The starting design is a 91-residue helical minibinder set against an MmcQ-like protein from Leuconostoc.

Target sequence: MVNQTVTKRIKHFQDFGNSLAHAKAYFRDDWKIIYFDLSGKMFGLLSPTASETSIITLKGDPESNVALREIYSDITAGYYANKKHWNTIKLSTSELSDQEIEKMITHSYKLVYENLPLYVRKAFAASD

Starting binder sequence: SEEEEEAEEALMEAHYRIKAIPMSAVEIIADGKNAEEKLEALREKLDEILEELEELVRNNDAYDPKAYQKVRDLLESVREFVEELLEEVRQ

Computed backbone of the complex, before any changes:
């Protein structure tokens, strides 16, 4: 039940992360987690195996992050209660659709992209 | 702030690096090959993470002290676990 839905989501969100321009989503054995990488910068972390505790953690604007935690019981600050720039989403959630989570992945990617050095962003734009 | 964001990210990264080590240590024991050397390498990794955490607090005034302490406590617990496994392997 939970295992099957979460298993499909793990594969789907990893594939989605890999589909974003210049991004890679790969298992980091040294962290035991799927790492969403843009030019060496983290924009997401994804549980590699399906369980009740499987999560995806994504960067967001601090005010938006707080608002989302108030709306959705399945969104928390995760390990640290005072975390401002990252939200943690339970992968077994029925409160959020895959499309809503994809939008959050894309937003996290954009936040990290916008903070890359200008020469990197120009190189990416040129190769697009 | 940028300094706050950097500290939060560094603590998050340290947390995941430390959290992964108990599973890696168990895998090392189960494999059995060069277990002492590989466990010593994990201990060295924990020492590297500790130095990085100490440098963070020296160079960043915006970190969350409660989050820092939780990461330090986890590091100490994991280090003790690795030390116990090293003692067992060396016997």
């Amino acid at each position: 039940m939970v295992n099957q839905t979460v298993t499909k989501r793990i594969k789907h969100f990893q594939d989605f992360g890999n589909s974003l321009a210049h991004a890679k989503a790969y298992f980091r054995d040294d962290w035991k987690i799927i790492y969403f990488d843009l030019s060496g910068k983290m924009f997401g972390l994804l549980s590699p195996t399906a369980s009740e505790t499987s999560i995806i953690t994504l960067k967001g604007d601090p005010e938006s992050n707080v608002a989302l935690r108030e709306i959705y019981s399945d969104i928390t600050a995760g390990y640290y209660a005072n975390k401002k720039h990252w939200n943690t989403i339970k992968l077994s959630t029925s409160e959020l659709s895959d499309q809503e989570i994809e939008k959050m992945i894309t937003h996290s990617y954009k936040l990290v992209y916008e903070n890359l050095p200008l020469y990197v962003r120009k190189a990416f734009a040129a190769s697009d | 702030s940028e300094e706050e964001e950097e500290a939060e990210e560094a603590l998050m990264e340290a947390h995941y690096r430390i959290k992964a080590i108990p599973m890696s240590a168990v895998e090392i024991i189960a494999d059995g090959k060069n277990a002492e050397e590989k466990l010593e390498a994990l201990r060295e990794k924990l020492d590297e993470i500790l130095e990085e955490l100490e440098e963070l607090v020296r160079n960043n005034d915006a970190y969350d002290p409660k989050a820092y302490q939780k990461v330090r406590d986890l590091l100490e617990s994991v280090r003790e676990f690795v030390e116990e496994l090293l003692e067992e392997v060396r016997q």

The binder's first helix lies across the target's strands and loops, from Lys84 and His85 at one end to Trp31 and Lys32 at the other. Its third helix meets the target's Tyr79 and Tyr80. Every structure and binding effect here comes from computation, not from a laboratory test. All mutations are in the binder, and each mutant is made from and compared with the template, the best design so far.

## Mutant 1

What happens to binding in the p.Ala20Gly mutant?

Prediction: It likely goes down. Ala20, in the first helix, rests against target Trp31 and Lys32, whereas glycine only grazes them and Asp30. The missing methyl group probably costs both packing and helix stability.

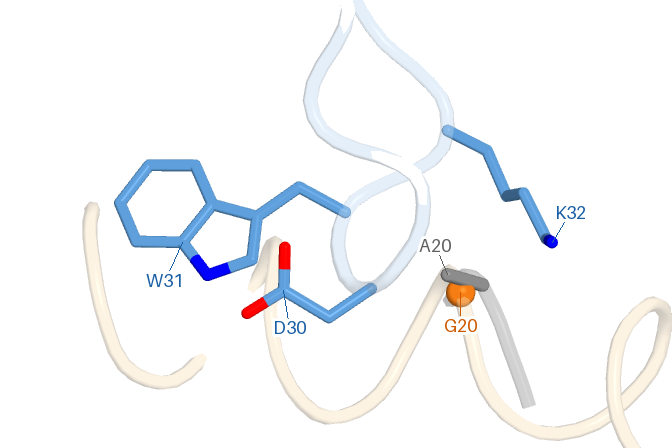
p.Ala20Gly beside target Asp30, Trp31 and Lys32, with the old side chain gray, the new one orange and target residues blue. Each close-up shows one of several predicted models, with close polar atoms joined by dashes; the discussion ignores those that don't recur across predictions.

## Mutant 2

True or false: p.Glu4Asp + p.Asp64Ser strengthens binding.

Prediction: False; binding gets much weaker, and no reliable pose emerges. In the template, Glu4 forms a salt bridge with target Lys84, and the loop residue Asp64 brushes target Asn82. The shorter aspartate may fall short of the lysine, though either mutation could be responsible.

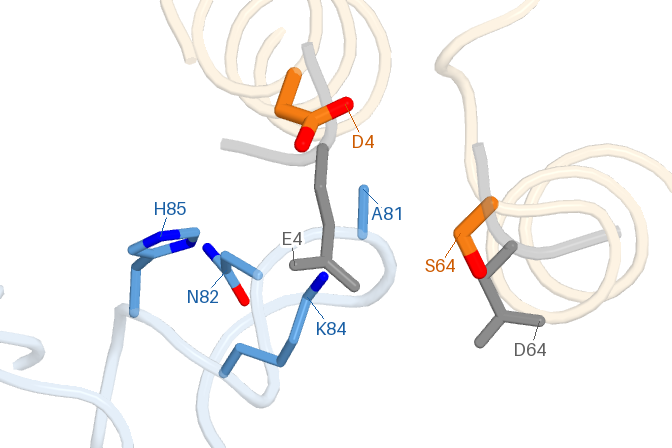
p.Glu4Asp + p.Asp64Ser with target Ala81, Asn82, Lys84 and His85.

## Mutant 3

Is the binder worse than the template after p.Ala67Pro?

Prediction: Yes, it binds far worse, with no dependable placement. Ala67 sits against target Tyr80. Proline lacks a backbone amide hydrogen and may distort this part of the third helix.

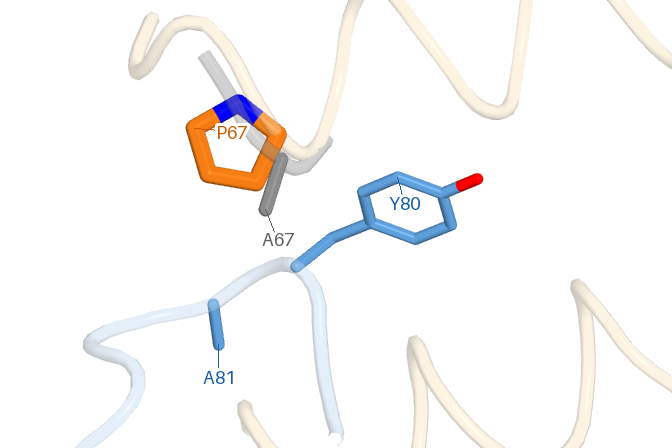
p.Ala67Pro near target Tyr80 and Ala81.

## Mutant 4

Should p.Glu13Trp + p.His15Met be avoided?

Prediction: Yes, binding drops sharply and the pose becomes uncertain. The template's Glu13 lies against target Trp31, and its His15 against target Tyr79. A bulky tryptophan might crowd the first contact, or methionine might serve the second less well than a ring.

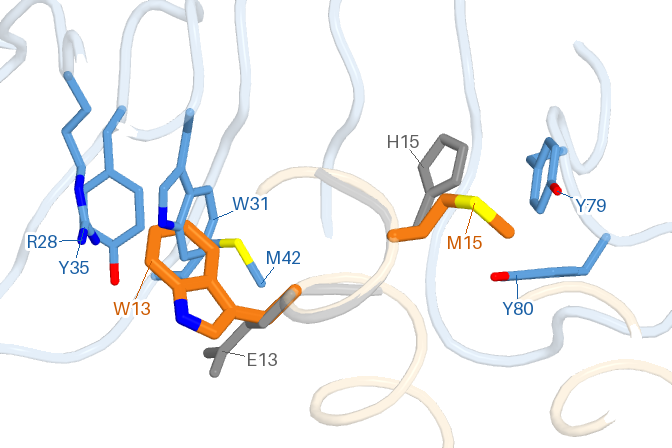
p.Glu13Trp + p.His15Met, laid onto the template's pose, with target Arg28, Trp31, Tyr35, Met42, Tyr79 and Tyr80.

## Mutant 5

What happens to binding with p.Ala20Trp + p.Val71Tyr?

Prediction: It likely falls steeply, leaving no convincing complex. Large aromatics replace Ala20, beside target Trp31 and Lys32, and Val71, beside target Tyr80. Either site may lack the room.

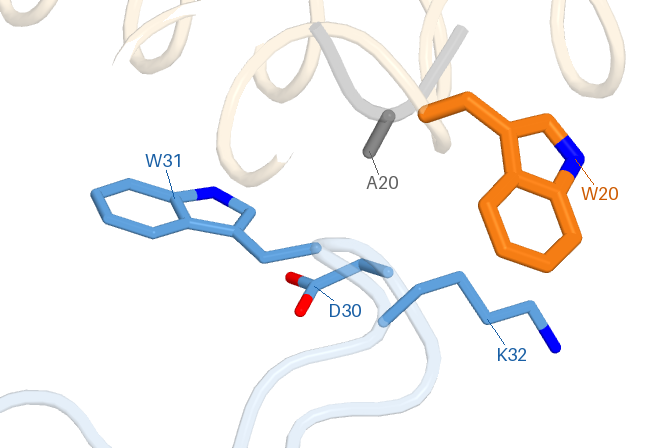
p.Ala20Trp beside target Asp30, Trp31 and Lys32.

## Mutant 6

True or false: p.His15Tyr + p.Met23Ile strengthens binding.

Prediction: True, binding improves, and this mutant becomes the template. His15 leaned on target Tyr79, whereas Tyr15 leans on Tyr80. Ile23 keeps methionine's contact with target Lys32. Target Tyr80 gains hydrogen bonds with the binder's Met12 backbone and Lys70, while the binder's Ala67 leaves Tyr80 and Lys70 leaves Tyr79. The larger ring plausibly suits this aromatic loop, but the two mutations' effects cannot be separated.

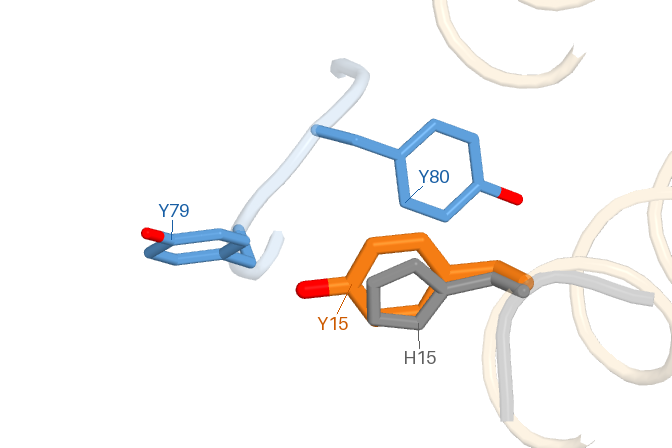
p.His15Tyr with target Tyr79 and Tyr80.

## Mutant 7

Is the binder worse than the template after p.Ala20Pro + p.Glu27Asp?

Prediction: Yes, it binds much worse and finds no trustworthy pose. Proline could kink the first helix where Ala20 meets target Trp31 and Lys32. Shortening Glu27, which lies near the like-charged target Asp29, could also break its salt bridge to Lys32.

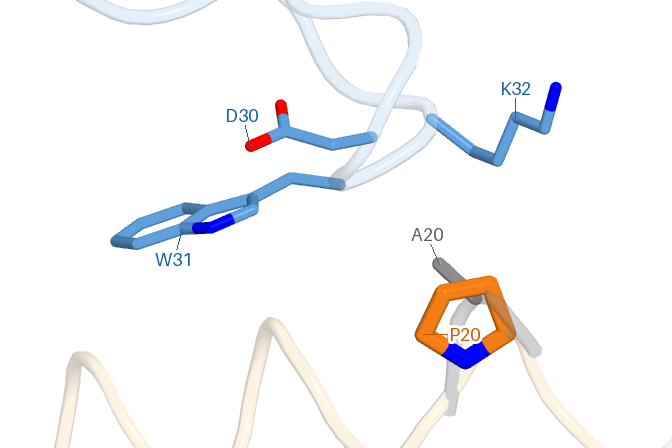
p.Ala20Pro beside target Asp30, Trp31 and Lys32.

## Mutant 8

Should p.Ala20Gly be avoided in the new template?

Prediction: Yes, binding drops. Glycine again reduces packing on target Trp31 and Lys32 to a light touch. A new hydrogen bond from binder Asp64 to target Asn82 comes with losses elsewhere. The same result in two backgrounds suggests that alanine's methyl matters.

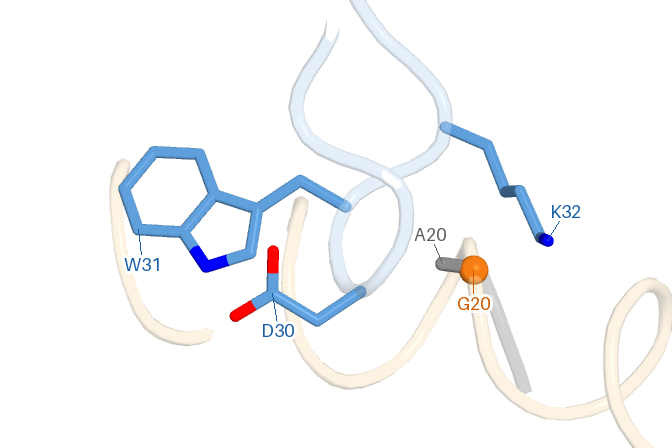
p.Ala20Gly with target Asp30, Trp31 and Lys32.

## Mutant 9

What happens to binding in the p.Glu4His mutant?

Prediction: It likely plunges, and the binder has no reliable placement. Glu4 lies against target Lys84 and His85, pairing its charge with the lysine. Histidine cannot supply that negative charge, which points to the salt bridge as an anchor.

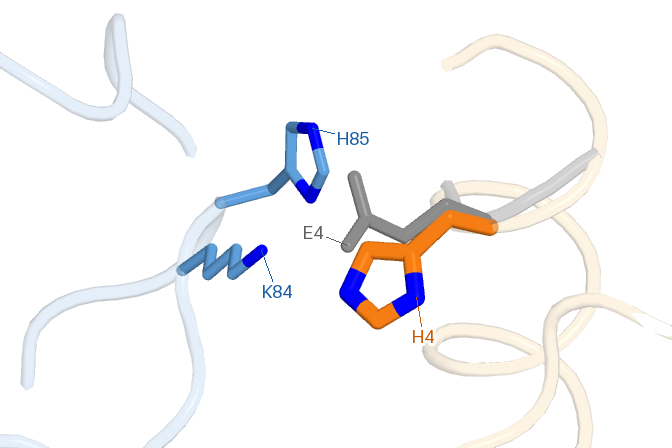
p.Glu4His, laid onto the template's pose, with target Lys84 and His85.

## Mutant 10

True or false: p.Leu11Gly + p.Glu84Arg strengthens binding.

Prediction: True, binding improves, and both mutations enter the template. Leu11 only skimmed target Tyr80, while Gly11 makes a backbone hydrogen bond to target Tyr79. Binder Ala67 returns to Tyr80, although that tyrosine's hydrogen bonds to the binder's Met12 and Lys70 disappear. Removing leucine may let the target loop settle closer. Binder position 84, in the third helix, has no lasting target contact either way, but an indirect contribution remains possible.

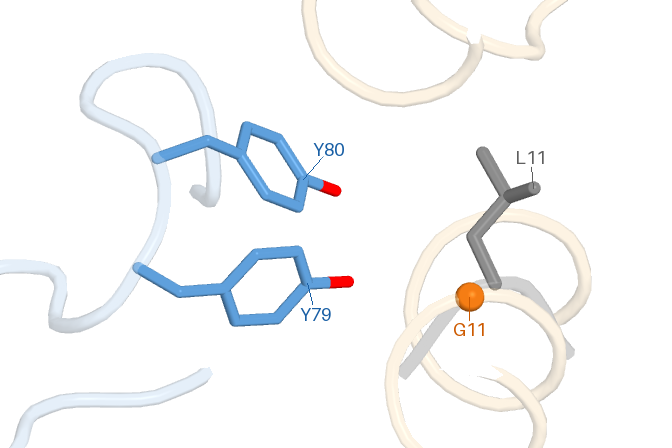
p.Leu11Gly near target Tyr79 and Tyr80.

## Mutant 11

Is the binder worse than the template after p.Tyr15His + p.Val71Asn?

Prediction: Yes, it binds worse. His15 touches target Tyr79, as Tyr15 does in this template. Val71 hardly reached Tyr79, whereas Asn71 packs against and hydrogen-bonds to target Tyr80. The added contacts do not explain the decline; a smaller ring at 15 or a buried polar group at 71 might.

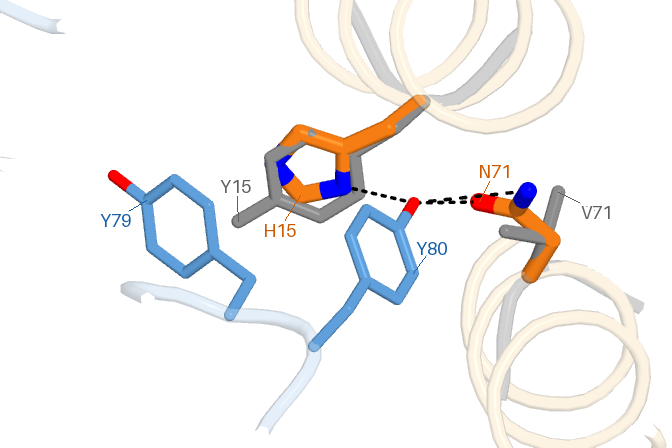
p.Tyr15His + p.Val71Asn with target Tyr79 and Tyr80.

## Mutant 12

Should p.Ser24Gly be avoided?

Prediction: Yes, binding drops. Ser24's faint contact with target Lys32 vanishes. Binder Ala67 shifts from target Tyr80 to Ala81, and binder Lys70 settles on Tyr80. These small changes explain little, so glycine may simply loosen the first helix.

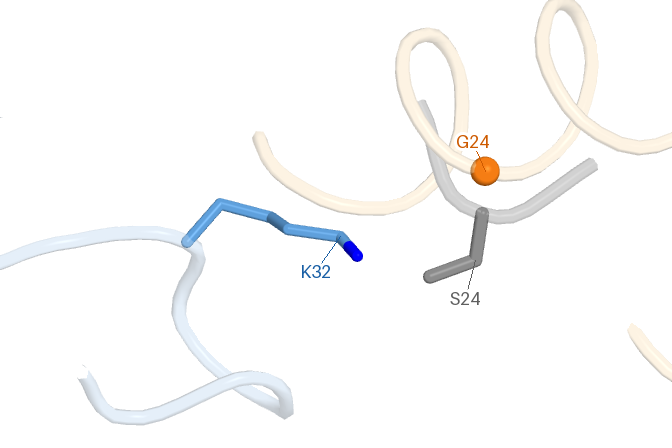
p.Ser24Gly near target Lys32.

## Mutant 13

What happens to binding in the p.Glu5Pro mutant?

Prediction: It likely goes down a long way. Pro5 still touches target His85 but loses glutamate's salt bridge to target Lys59. The lost charge pair is a probable cause, perhaps compounded by strain early in the helix.

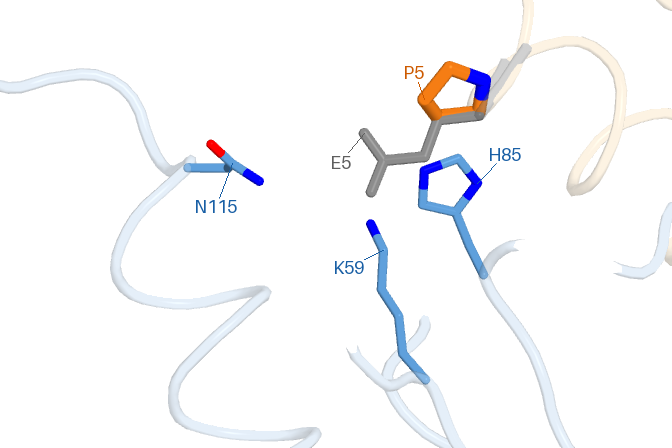
p.Glu5Pro with target Lys59, His85 and Asn115.

## Mutant 14

True or false: p.Tyr16Trp + p.Ala67Leu strengthens binding.

Prediction: False; binding gets far weaker. Trp16 keeps tyrosine's contacts with target Trp31, Ile33 and Leu45 and adds Tyr79. Leu67 stays on target Tyr80 and adds Asn82. Binder Glu13 gains a salt bridge to target Arg28 and a hydrogen bond to Trp31, but nears the like-charged Asp30. Meanwhile, the binder's Glu4 and Glu5 lose their salt bridges, suggesting that the added bulk levers the helix out of position.

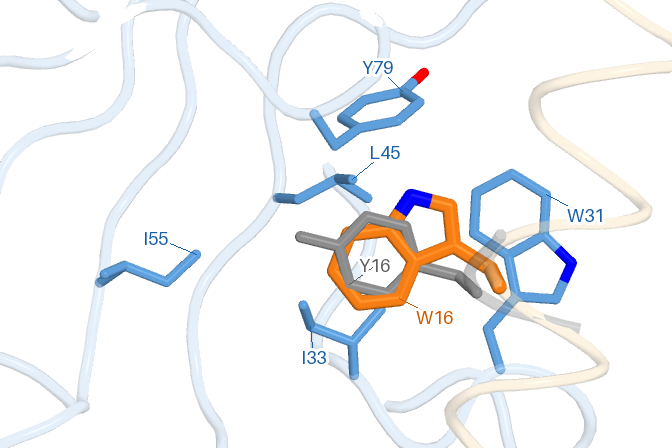
p.Tyr16Trp with target Trp31, Ile33, Leu45, Ile55 and Tyr79.

## Mutant 15

Is the binder worse than the template after p.Lys70Leu?

Prediction: No, it binds better and becomes the template. Lys70, in the third helix, only brushed target Tyr79 and Tyr80, while Leu70 lies against Tyr80. A compact nonpolar side chain probably covers that ring better than a flexible, charged one.

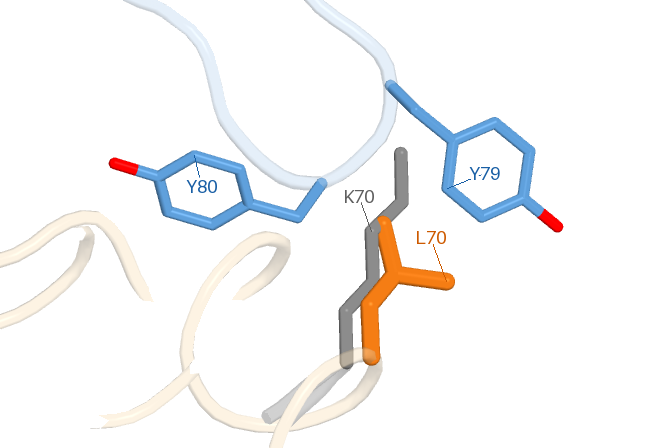
p.Lys70Leu beside target Tyr79 and Tyr80.

## Mutant 16

Should p.Glu52Lys + p.Leu86Ile be avoided?

Prediction: Not necessarily; the pair is about neutral, and the template stays. Neither position 52 in the second helix nor 86 in the third holds a target contact before or after, which probably explains the tolerance.

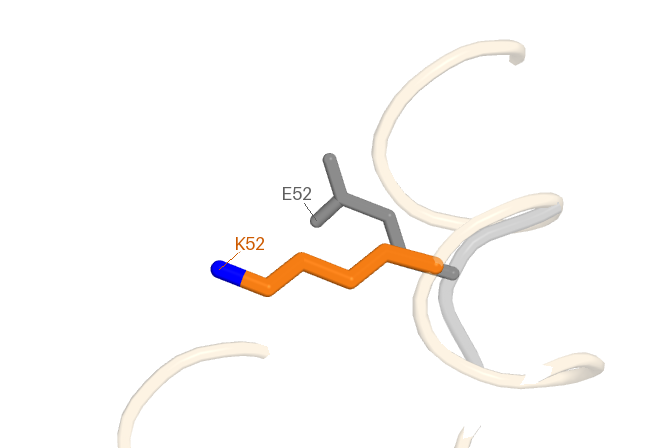
p.Glu52Lys, with no target residue close enough to draw.

## Mutant 17

What happens to binding with p.Glu13His + p.Leu70Tyr?

Prediction: It likely goes down. His13 keeps glutamate's contact with target Trp31, and Tyr70 touches target Tyr79 as well as leucine's partner, Tyr80. The contacts give no clear cause; tyrosine may fit less snugly, or the lost charge at 13 may matter.

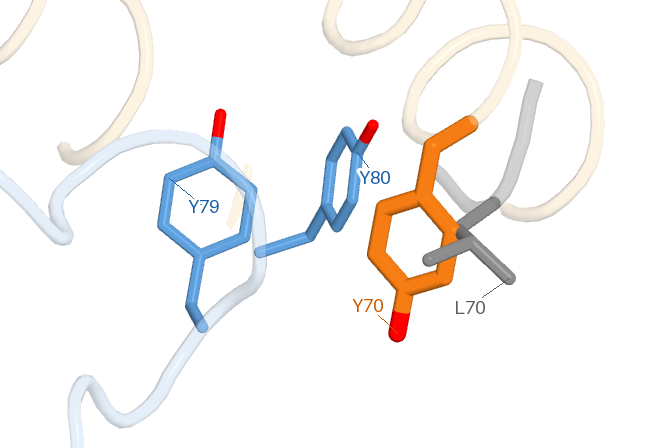
p.Leu70Tyr beside target Tyr79 and Tyr80.

## Mutant 18

True or false: p.Glu51Arg + p.Ser77Ala strengthens binding.

Prediction: False; binding is essentially unchanged, and the template stays. These positions, in the second and third helices, make no persistent target contact in either form, so even a charge reversal seems to matter little.

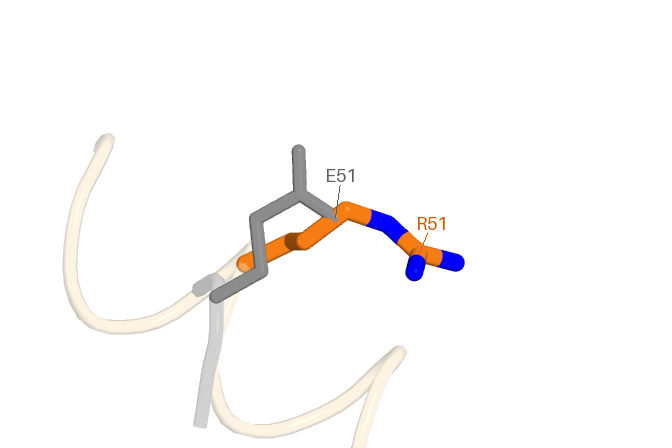
p.Glu51Arg, with no target residue near enough to show.

## The final design

The best design is mutant 15, carrying p.Leu11Gly + p.His15Tyr + p.Met23Ile + p.Lys70Leu + p.Glu84Arg. It is predicted to bind far better than the start, with a confidently modelled interface.

Final binder sequence: SEEEEEAEEAGMEAYYRIKAIPISAVEIIADGKNAEEKLEALREKLDEILEELEELVRNNDAYDPKAYQLVRDLLESVREFVERLLEEVRQ

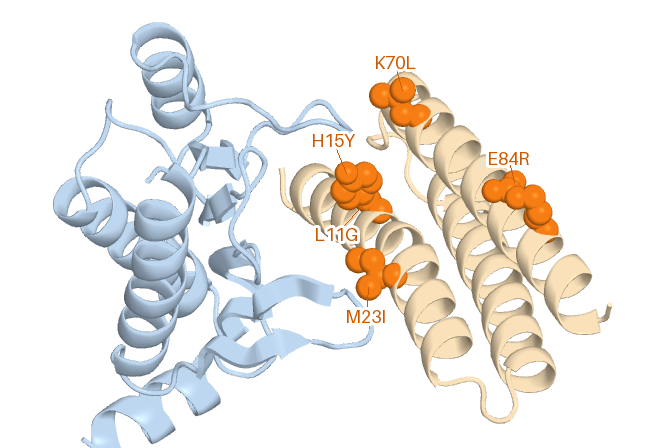
The final complex, with the target pale blue, the binder pale orange and the side chains that differ from the start as orange spheres.

## What this target wants

The predictions favor an acidic start to the first helix. Binder Glu4 pairs with target Lys84, Glu5 and Glu9 pair with Lys59, and Glu8 hydrogen-bonds to the Lys84–His85 loop. Replacing Glu4 or Glu5 alone is very costly in the models.

Farther along, the favored design offers nonpolar and aromatic surface: binder Met12 against target Met42, Tyr80 and Trp86, and Tyr16 against Trp31, Ile33 and Leu45. Small Ala20 fits against target Trp31 and Lys32, with binder Ile23 and Glu27 also engaging that lysine.

At target Tyr79 and Tyr80, the predictions favor leucine at binder position 70, along with tyrosine at 15 and glycine at 11, although those two each arrive with a second mutation.

They disfavor glycine at 20 or 24, proline in the contacting helices, and the combinations that put tryptophan at 13, 16 or 20. Extra contacts do not by themselves raise predicted affinity, especially when the salt bridges are lost.